# Mutating a minibinder against an Archangium DUF4265 protein

A tryptophan on one of the target's helices stands out at this site, a broad aromatic ring among acidic residues, glycines and small hydrophobics. The target is a DUF4265 domain-containing protein from Archangium, possibly just one domain of it, and the binder is a helical minibinder of 84 residues.

Target sequence: MSQVKLRVPGESKEEVLSVQELGPNRYRLLSAPLWVPGLAAEDEFELSDAEPRGFRILKSGGNLCIWFRMPPEVAEKHELVVDALDGGLEWIGGRLDGKAGSAFSFTLAASVDRPVYAKAFDGAVARVPGSSWKISNV

Starting binder: MSEEDLEEIDEEKLLEFLSPKQRKLYKEFVKIKLKVTKKKGKPFKLKRKDVKQFLGYLAENGAGITEEELKEVRDFLEELLEKN

In silico complex, binder last:
Amino acid sequence: MSQVKLRVPGESKEEVLSVQELGPNRYRLLSAPLWVPGLAAEDEFELSDAEPRGFRILKSGGNLCIWFRMPPEVAEKHELVVDALDGGLEWIGGRLDGKAGSAFSFTLAASVDRPVYAKAFDGAVARVPGSSWKISNV
Amino acid sequence: MSEEDLEEIDEEKLLEFLSPKQRKLYKEFVKIKLKVTKKKGKPFKLKRKDVKQFLGYLAENGAGITEEELKEVRDFLEELLEKN
Repeated sequence: MSQVKLRVPGESKEEVLSVQELGPNRYRLLSAPLWVPGLAAEDEFELSDAEPRGFRILKSGGNLCIWFRMPPEVAEKHELVVDALDGGLEWIGGRLDGKAGSAFSFTLAASVDRPVYAKAFDGAVARVPGSSWKISNV
Repeated sequence: MSEEDLEEIDEEKLLEFLSPKQRKLYKEFVKIKLKVTKKKGKPFKLKRKDVKQFLGYLAENGAGITEEELKEVRDFLEELLEKN
């Protein structure tokens, strides 16, 4: 199990991502990133200084990375919303991959129709004022 | 009494706790769970591992079910699982 660091757009920090090393400069992402857009679990990629994002996808893993965000000041009191969201997504093969304070990332097969998973995420947003969700890797 | 009995939810107590709307959703959840696990026709026993899925089902399919209601259900289920 290896790690790579990628720059978070618009910020001076990096996100540490867990990867499987497949060969020289070839990695498979193991979990949905919290901050770096454009990658999803099981994507195979290489690091590249020539790319504005610092990486180039070599092979899609077939997954969506979905971000759920809520205002930091209310995150603690809405922990159940995230647990229920995770539980609801299990029916369609989804999972919660990342959590940091008020930021959450989920993995779901890209083959699942949007209305199916949007129902769950829209419900979570309805329960938490100021929250939002988006697909970060398409 | 086996350790398996300590992991199972007392279904009668759960049904008494749930509102009529939540009870309908619970029964729907049970049908789906039995179908997916290929145990159709067998008694369903809600276990600790099923709690998150049930709460997610309520959240998605229970129009008007509030976060406070979900919390009450979650807390009651945890109490039932923590018997003794």

Every structure and change in binding described here was computed, and none was measured. Each candidate was made from the best design so far and compared with it. Mutations are always in the binder, and target residues are identified as such.

## E67D and L70Q

E67D with L70Q gave a large predicted loss. On helix 4, E67 had hydrogen-bonded to target H78 and rested against V81, while L70 grazed target L80 and R127. The candidate could not be placed reliably, but aspartate may have been too short to reach the histidine.

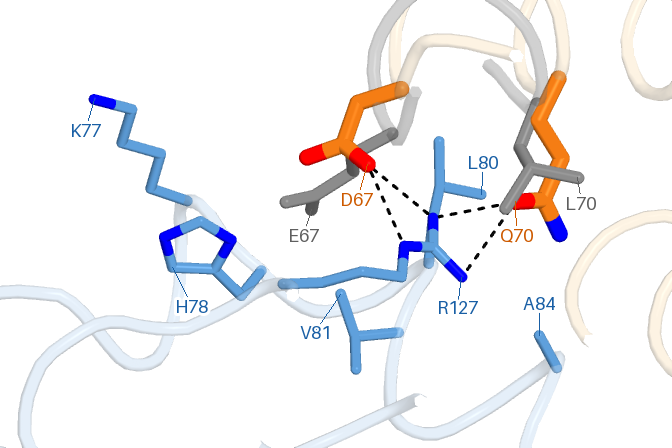
E67D and L70Q near target H78, L80, V81 and R127, with old side chains gray, new ones orange and target residues blue. Each close-up shows one of several predicted models, with close polar atoms joined by dashes; the discussion ignores those that don't recur across predictions.

## E60Q and E67Q

The modelled interaction got much weaker with E60Q and E67Q, and no dependable pose emerged. E60, on helix 3, had lain against target A120. Glutamine keeps glutamate's length without its charge, so the contact between E67 and target H78 may have needed that charge.

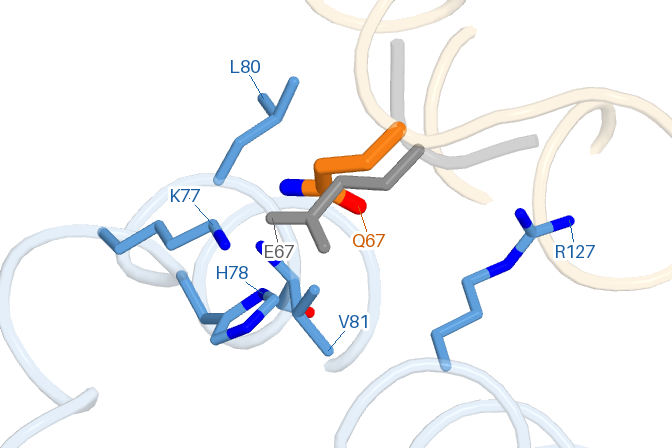
E67Q beside target H78, V81 and their neighbors.

## E60D and E67Q

Pairing E60D with E67Q also made a far poorer predicted binder, with no clear placement. Keeping an acid near target A120 did not rescue it, which cast suspicion on the shared E67Q without isolating it.

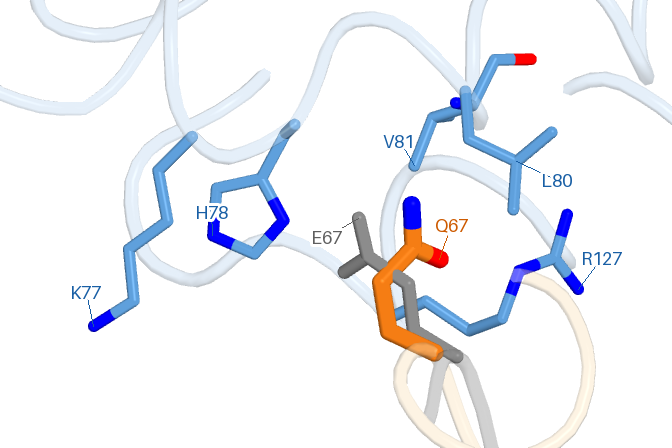
E67Q with target K77, H78, L80, V81 and R127.

## K52D and K71S

K52D and K71S brought a predicted loss. K52, on helix 3, had lain across target D83, D86 and G87 and formed a salt bridge with D86, whereas K71 on helix 4 only brushed target L80. The pose was uncertain, but an aspartate facing other aspartates would plausibly be repelled.

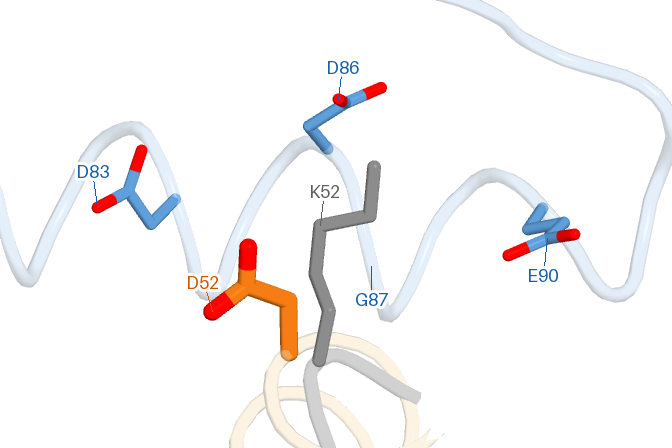
K52D by target D83, D86, G87 and E90.

## E67P and L70A

With E67P and L70A, predicted binding fell sharply. Proline cannot reproduce the side-chain hydrogen bond to target H78 and can distort a helix, while alanine offers less surface toward target L80 and R127. No reliable complex was available to check either explanation.

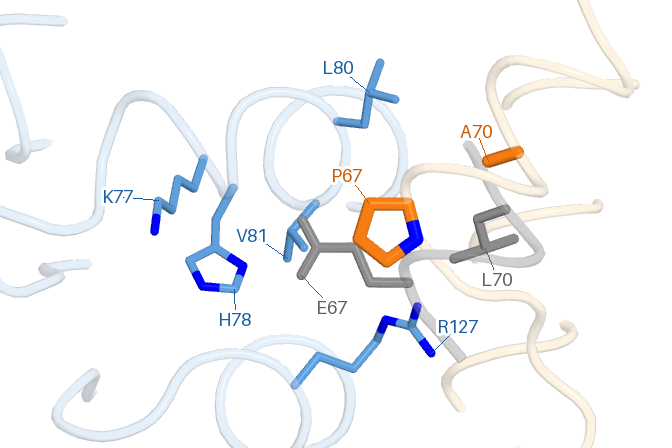
E67P and L70A near target H78, L80, V81 and R127.

## E60F and R74P

A large predicted loss followed E60F and R74P, leaving the pose unresolved. A bulky ring replaced the glutamate next to target A120, and proline replaced the arginine that had leaned on target L80. Crowding or a kink in helix 4 could have been responsible.

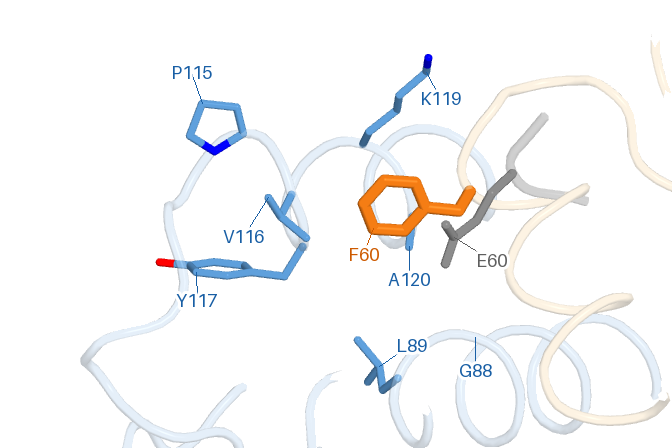
E60F among target G88, K119, A120 and nearby residues.

## K33Q and K52F

The candidate carrying K33Q and K52F was a much poorer predicted binder. K33, on helix 2, had lain against the target's tryptophan, W91. No trustworthy pose showed what glutamine did there, but phenylalanine at 52 could not have kept the salt bridge to target D86.

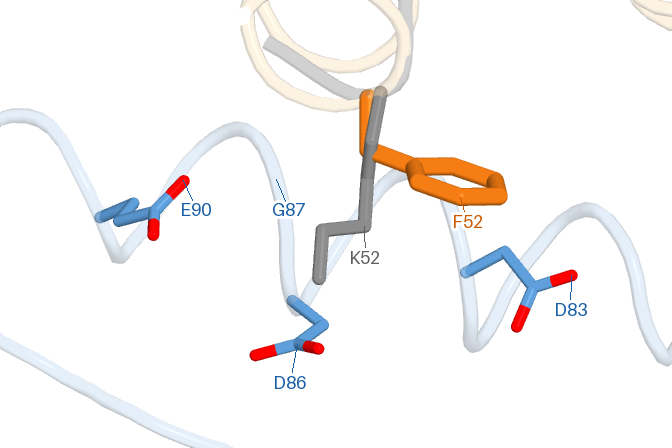
K52F facing target D83, D86, G87 and E90.

## G56V and E60Q

G56V plus E60Q weakened the modelled interaction greatly. G56, on helix 3, had sat just within reach of target A84, G87 and G88. Glycines let helices approach closely, so a branched valine may have wedged them apart, although the candidate's placement was uncertain and position 60 changed too.

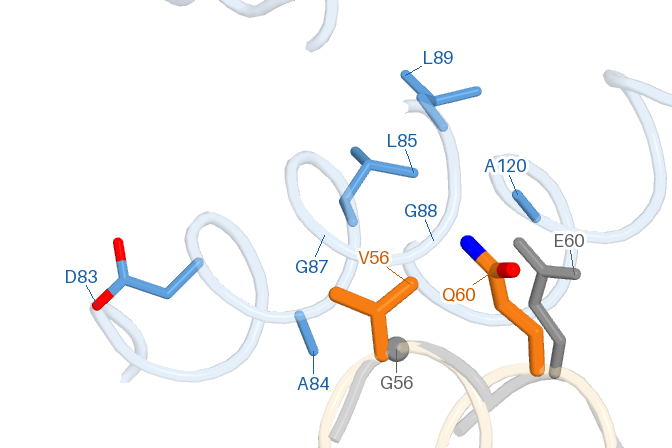
G56V and E60Q near target A84, G87, G88 and A120, with the variant laid onto the earlier design's pose.

## Q53R and L70I

For Q53R and L70I, the result was a large predicted loss. Q53, on helix 3, had hydrogen-bonded to target E90 and touched W91. Arginine would seem to suit that acid, and isoleucine is a modest change from leucine. Without a credible pose, the loss went unexplained.

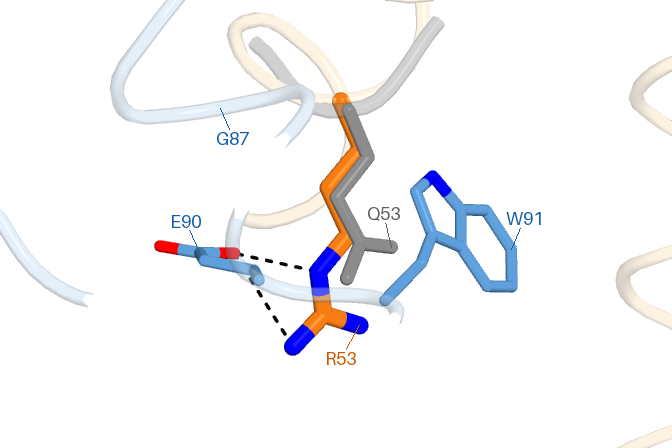
Q53R next to target G87, E90 and W91.

## F29Y and R74A

F29Y with R74A produced a predicted gain and became the best design so far. On helix 2, tyrosine kept phenylalanine's contact with target W91, and alanine at 74 still touched target L80, so the long arginine was apparently unnecessary. However, K52 lay less closely against target D86 and G87, and Q53 lost its hydrogen bond to target E90. The contacts did not account for the gain.

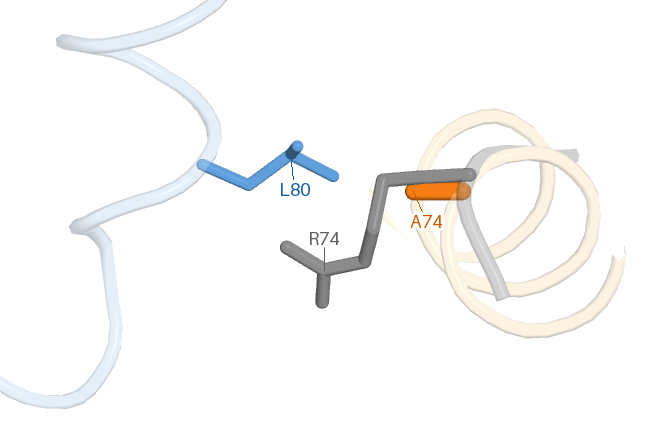
R74A beside target L80.

## A59V and A74I

Adding A59V and A74I made the modelled interaction far weaker, with no settled pose. The backbone of A59, on helix 3, had hydrogen-bonded to target R127, and A74 had touched target L80. Both replacements branch close to the backbone, which may have suited these helical positions poorly.

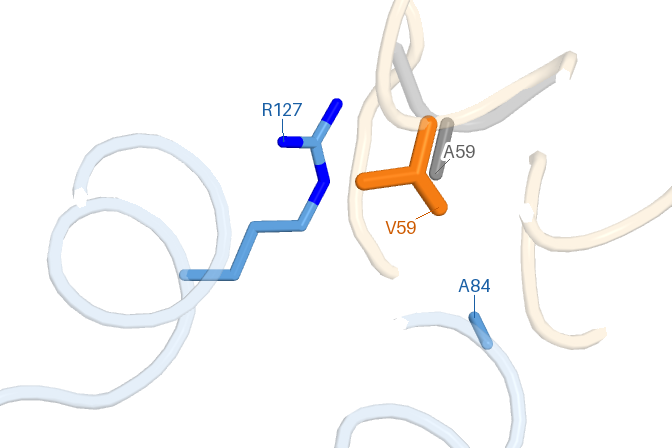
A59V near target A84 and R127.

## I32L and G56N

I32L and G56N led to a large predicted loss. On helix 2, leucine kept isoleucine's contact with target W91. N56 pressed against target A84 and G88 and hydrogen-bonded to the A84 backbone. However, binder A59 and I65 lost their backbone bonds to target R127, and E60 left target A120. As with valine, a side chain at 56 may have pushed the binder out of position.

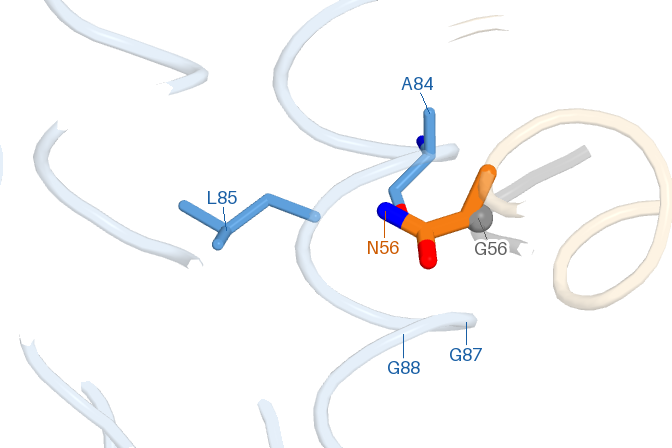
G56N against target A84, L85, G87 and G88.

## Q53R and E60Q

Combining Q53R and E60Q gave a poorer predicted binder. R53 stayed on target W91 and added a salt bridge to E90. Q60 kept its contact with target A120 and hydrogen-bonded to the G88 backbone and, through its own backbone, to K119. Binder K33 came off target W91, but the contacts offered no clear reason why this outweighed the new bonds.

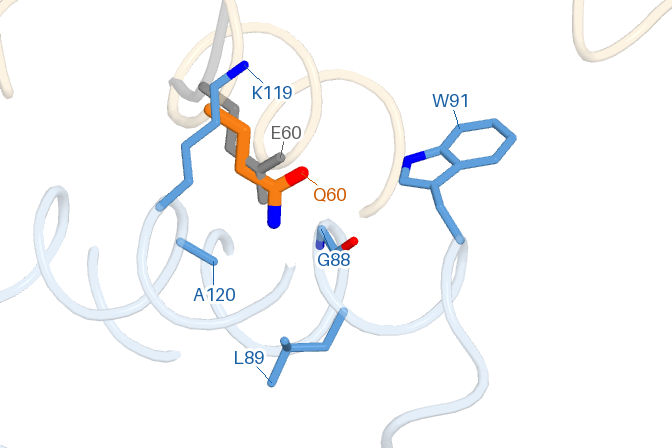
E60Q among target G88, L89, W91, K119 and A120.

## K52H and Q53G

The modelled interaction got weaker with K52H and Q53G. H52 still touched target D83 but lacked the salt bridges that lysine made to D83 and D86 in the best design so far. G53 only skimmed target W91, where glutamine had rested. Either loss could have mattered.

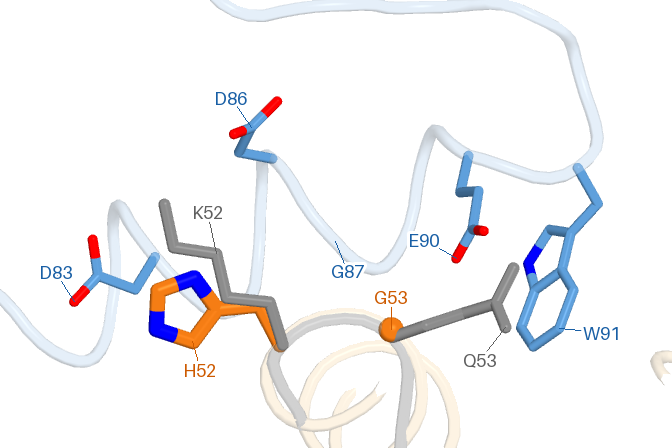
K52H and Q53G by target D83, D86, E90 and W91.

## A59Q and I65R

A59Q and I65R left predicted binding essentially unchanged and were not kept. Q59 retained the backbone bond to target R127, spread over V81, A84 and G123, and hydrogen-bonded to the V81 backbone. In the loop, R65 lost isoleucine's backbone bond to target R127 and put a like charge beside it. These effects may have cancelled.

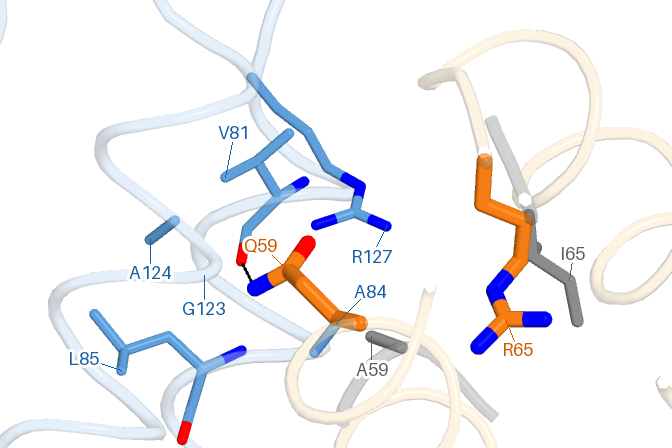
A59Q and I65R near target V81, A84, G123 and R127.

## E60N and K71R

E60N with K71R made a better predicted binder, and both were carried forward. N60 stayed against target A120 and gained a backbone hydrogen bond to K119. Where lysine had only brushed target L80, R71 lay against it and hydrogen-bonded to the target's K77 backbone, a job that suits arginine's long, donor-rich side chain. Binder L70 also settled against target R127. Neither mutation could be credited alone.

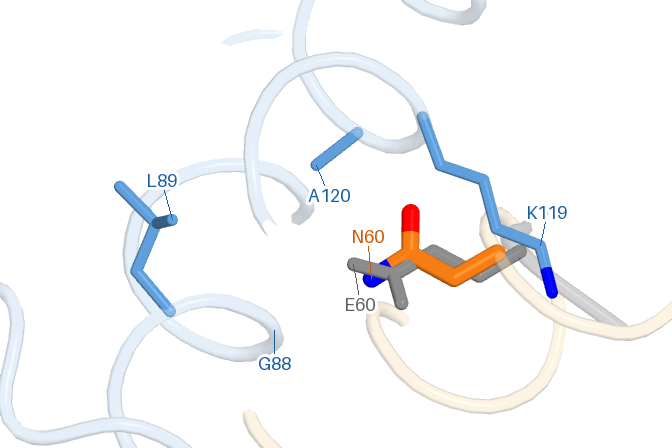
E60N beside target G88, L89, K119 and A120.

## K33R and K52E

K33R and K52E caused a large predicted loss. R33 preserved the contact with target W91, but E52 gave up the salt bridge to target D86 and placed a negative charge near D83 and D86. The charge reversal was the likelier cause, consistent with the other replacements of K52.

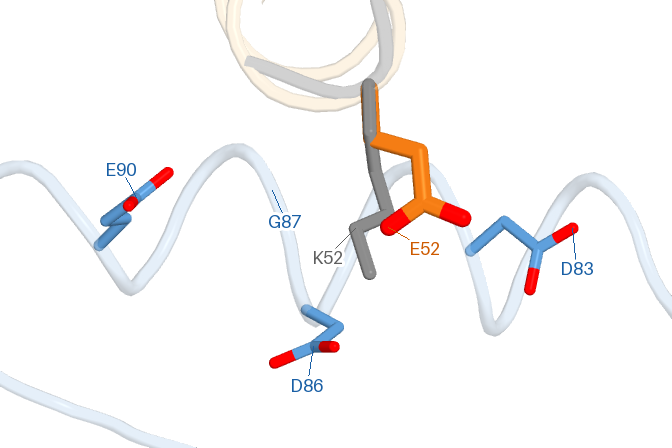
K52E facing target D83, D86, G87 and E90.

## I65M and L70Q

Predicted binding dropped steeply with I65M and L70Q, and the binder could not be positioned reliably. Both original residues had met target R127, I65 through its backbone and L70 by lying against it. Methionine may have altered the loop, or polar glutamine may have been a poor substitute for leucine.

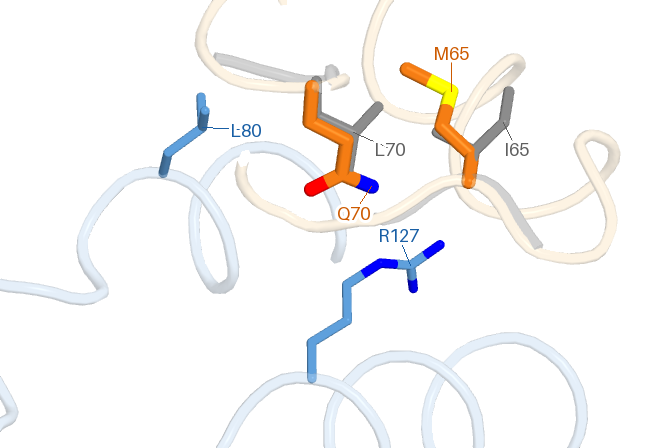
I65M and L70Q near target L80 and R127.

## I32E and L77I

I32E and L77I yielded a predicted gain and were kept. E32 touched target W91 as isoleucine had, perhaps through the nonpolar stem of its side chain. Binder position 77, on helix 4, made no consistent target contact before or after, so the contacts left the gain unexplained.

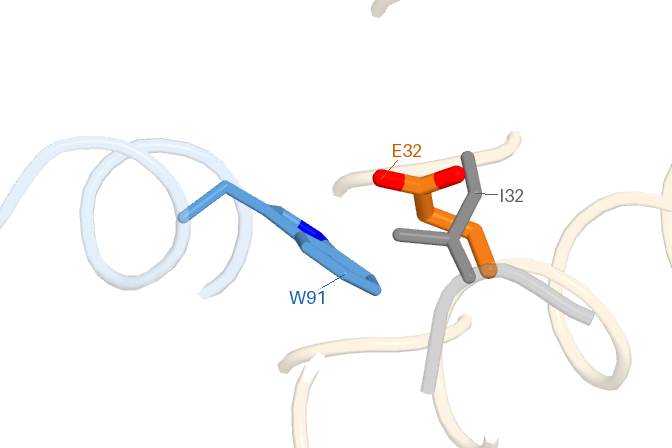
I32E against target W91.

## What the predictions favor

The best design overall carried F29Y, I32E, E60N, K71R, R74A and L77I. It was a far better predicted binder than the start, with a confidently modelled interface.

Final binder: MSEEDLEEIDEEKLLEFLSPKQRKLYKEYVKEKLKVTKKKGKPFKLKRKDVKQFLGYLANNGAGITEEELREVADFIEELLEKN

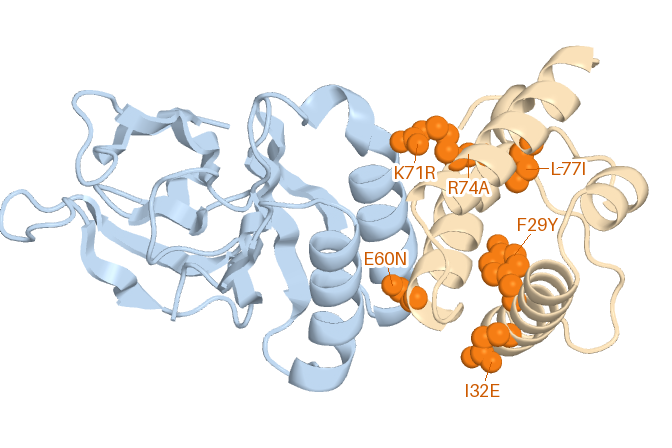
The final complex, with the target pale blue, the binder pale orange and side chains that differ from the start as orange spheres.

Mutations came in pairs, so preferences at single positions are inferences. The predictions favor surrounding target W91 with aromatic rings and long side chains, here binder Y29, E32, K33, Q53 and Y57. They also favor lysine at 52 for target D83 and D86, glycine at 56 where the helices approach, and glutamate at 67 for target H78.

Target R127 was held by the backbones of binder A59 and I65 and the side chain of L70. Binder N60 suited target K119 and A120, while R71 and a small A74 covered target L80.

The predictions argue against removing the charge at 52 or 67, adding bulk at 56, replacing L70, or putting proline in helix 4. Extra hydrogen bonds did not guarantee a predicted gain, particularly when existing backbone bonds to target R127 were lost.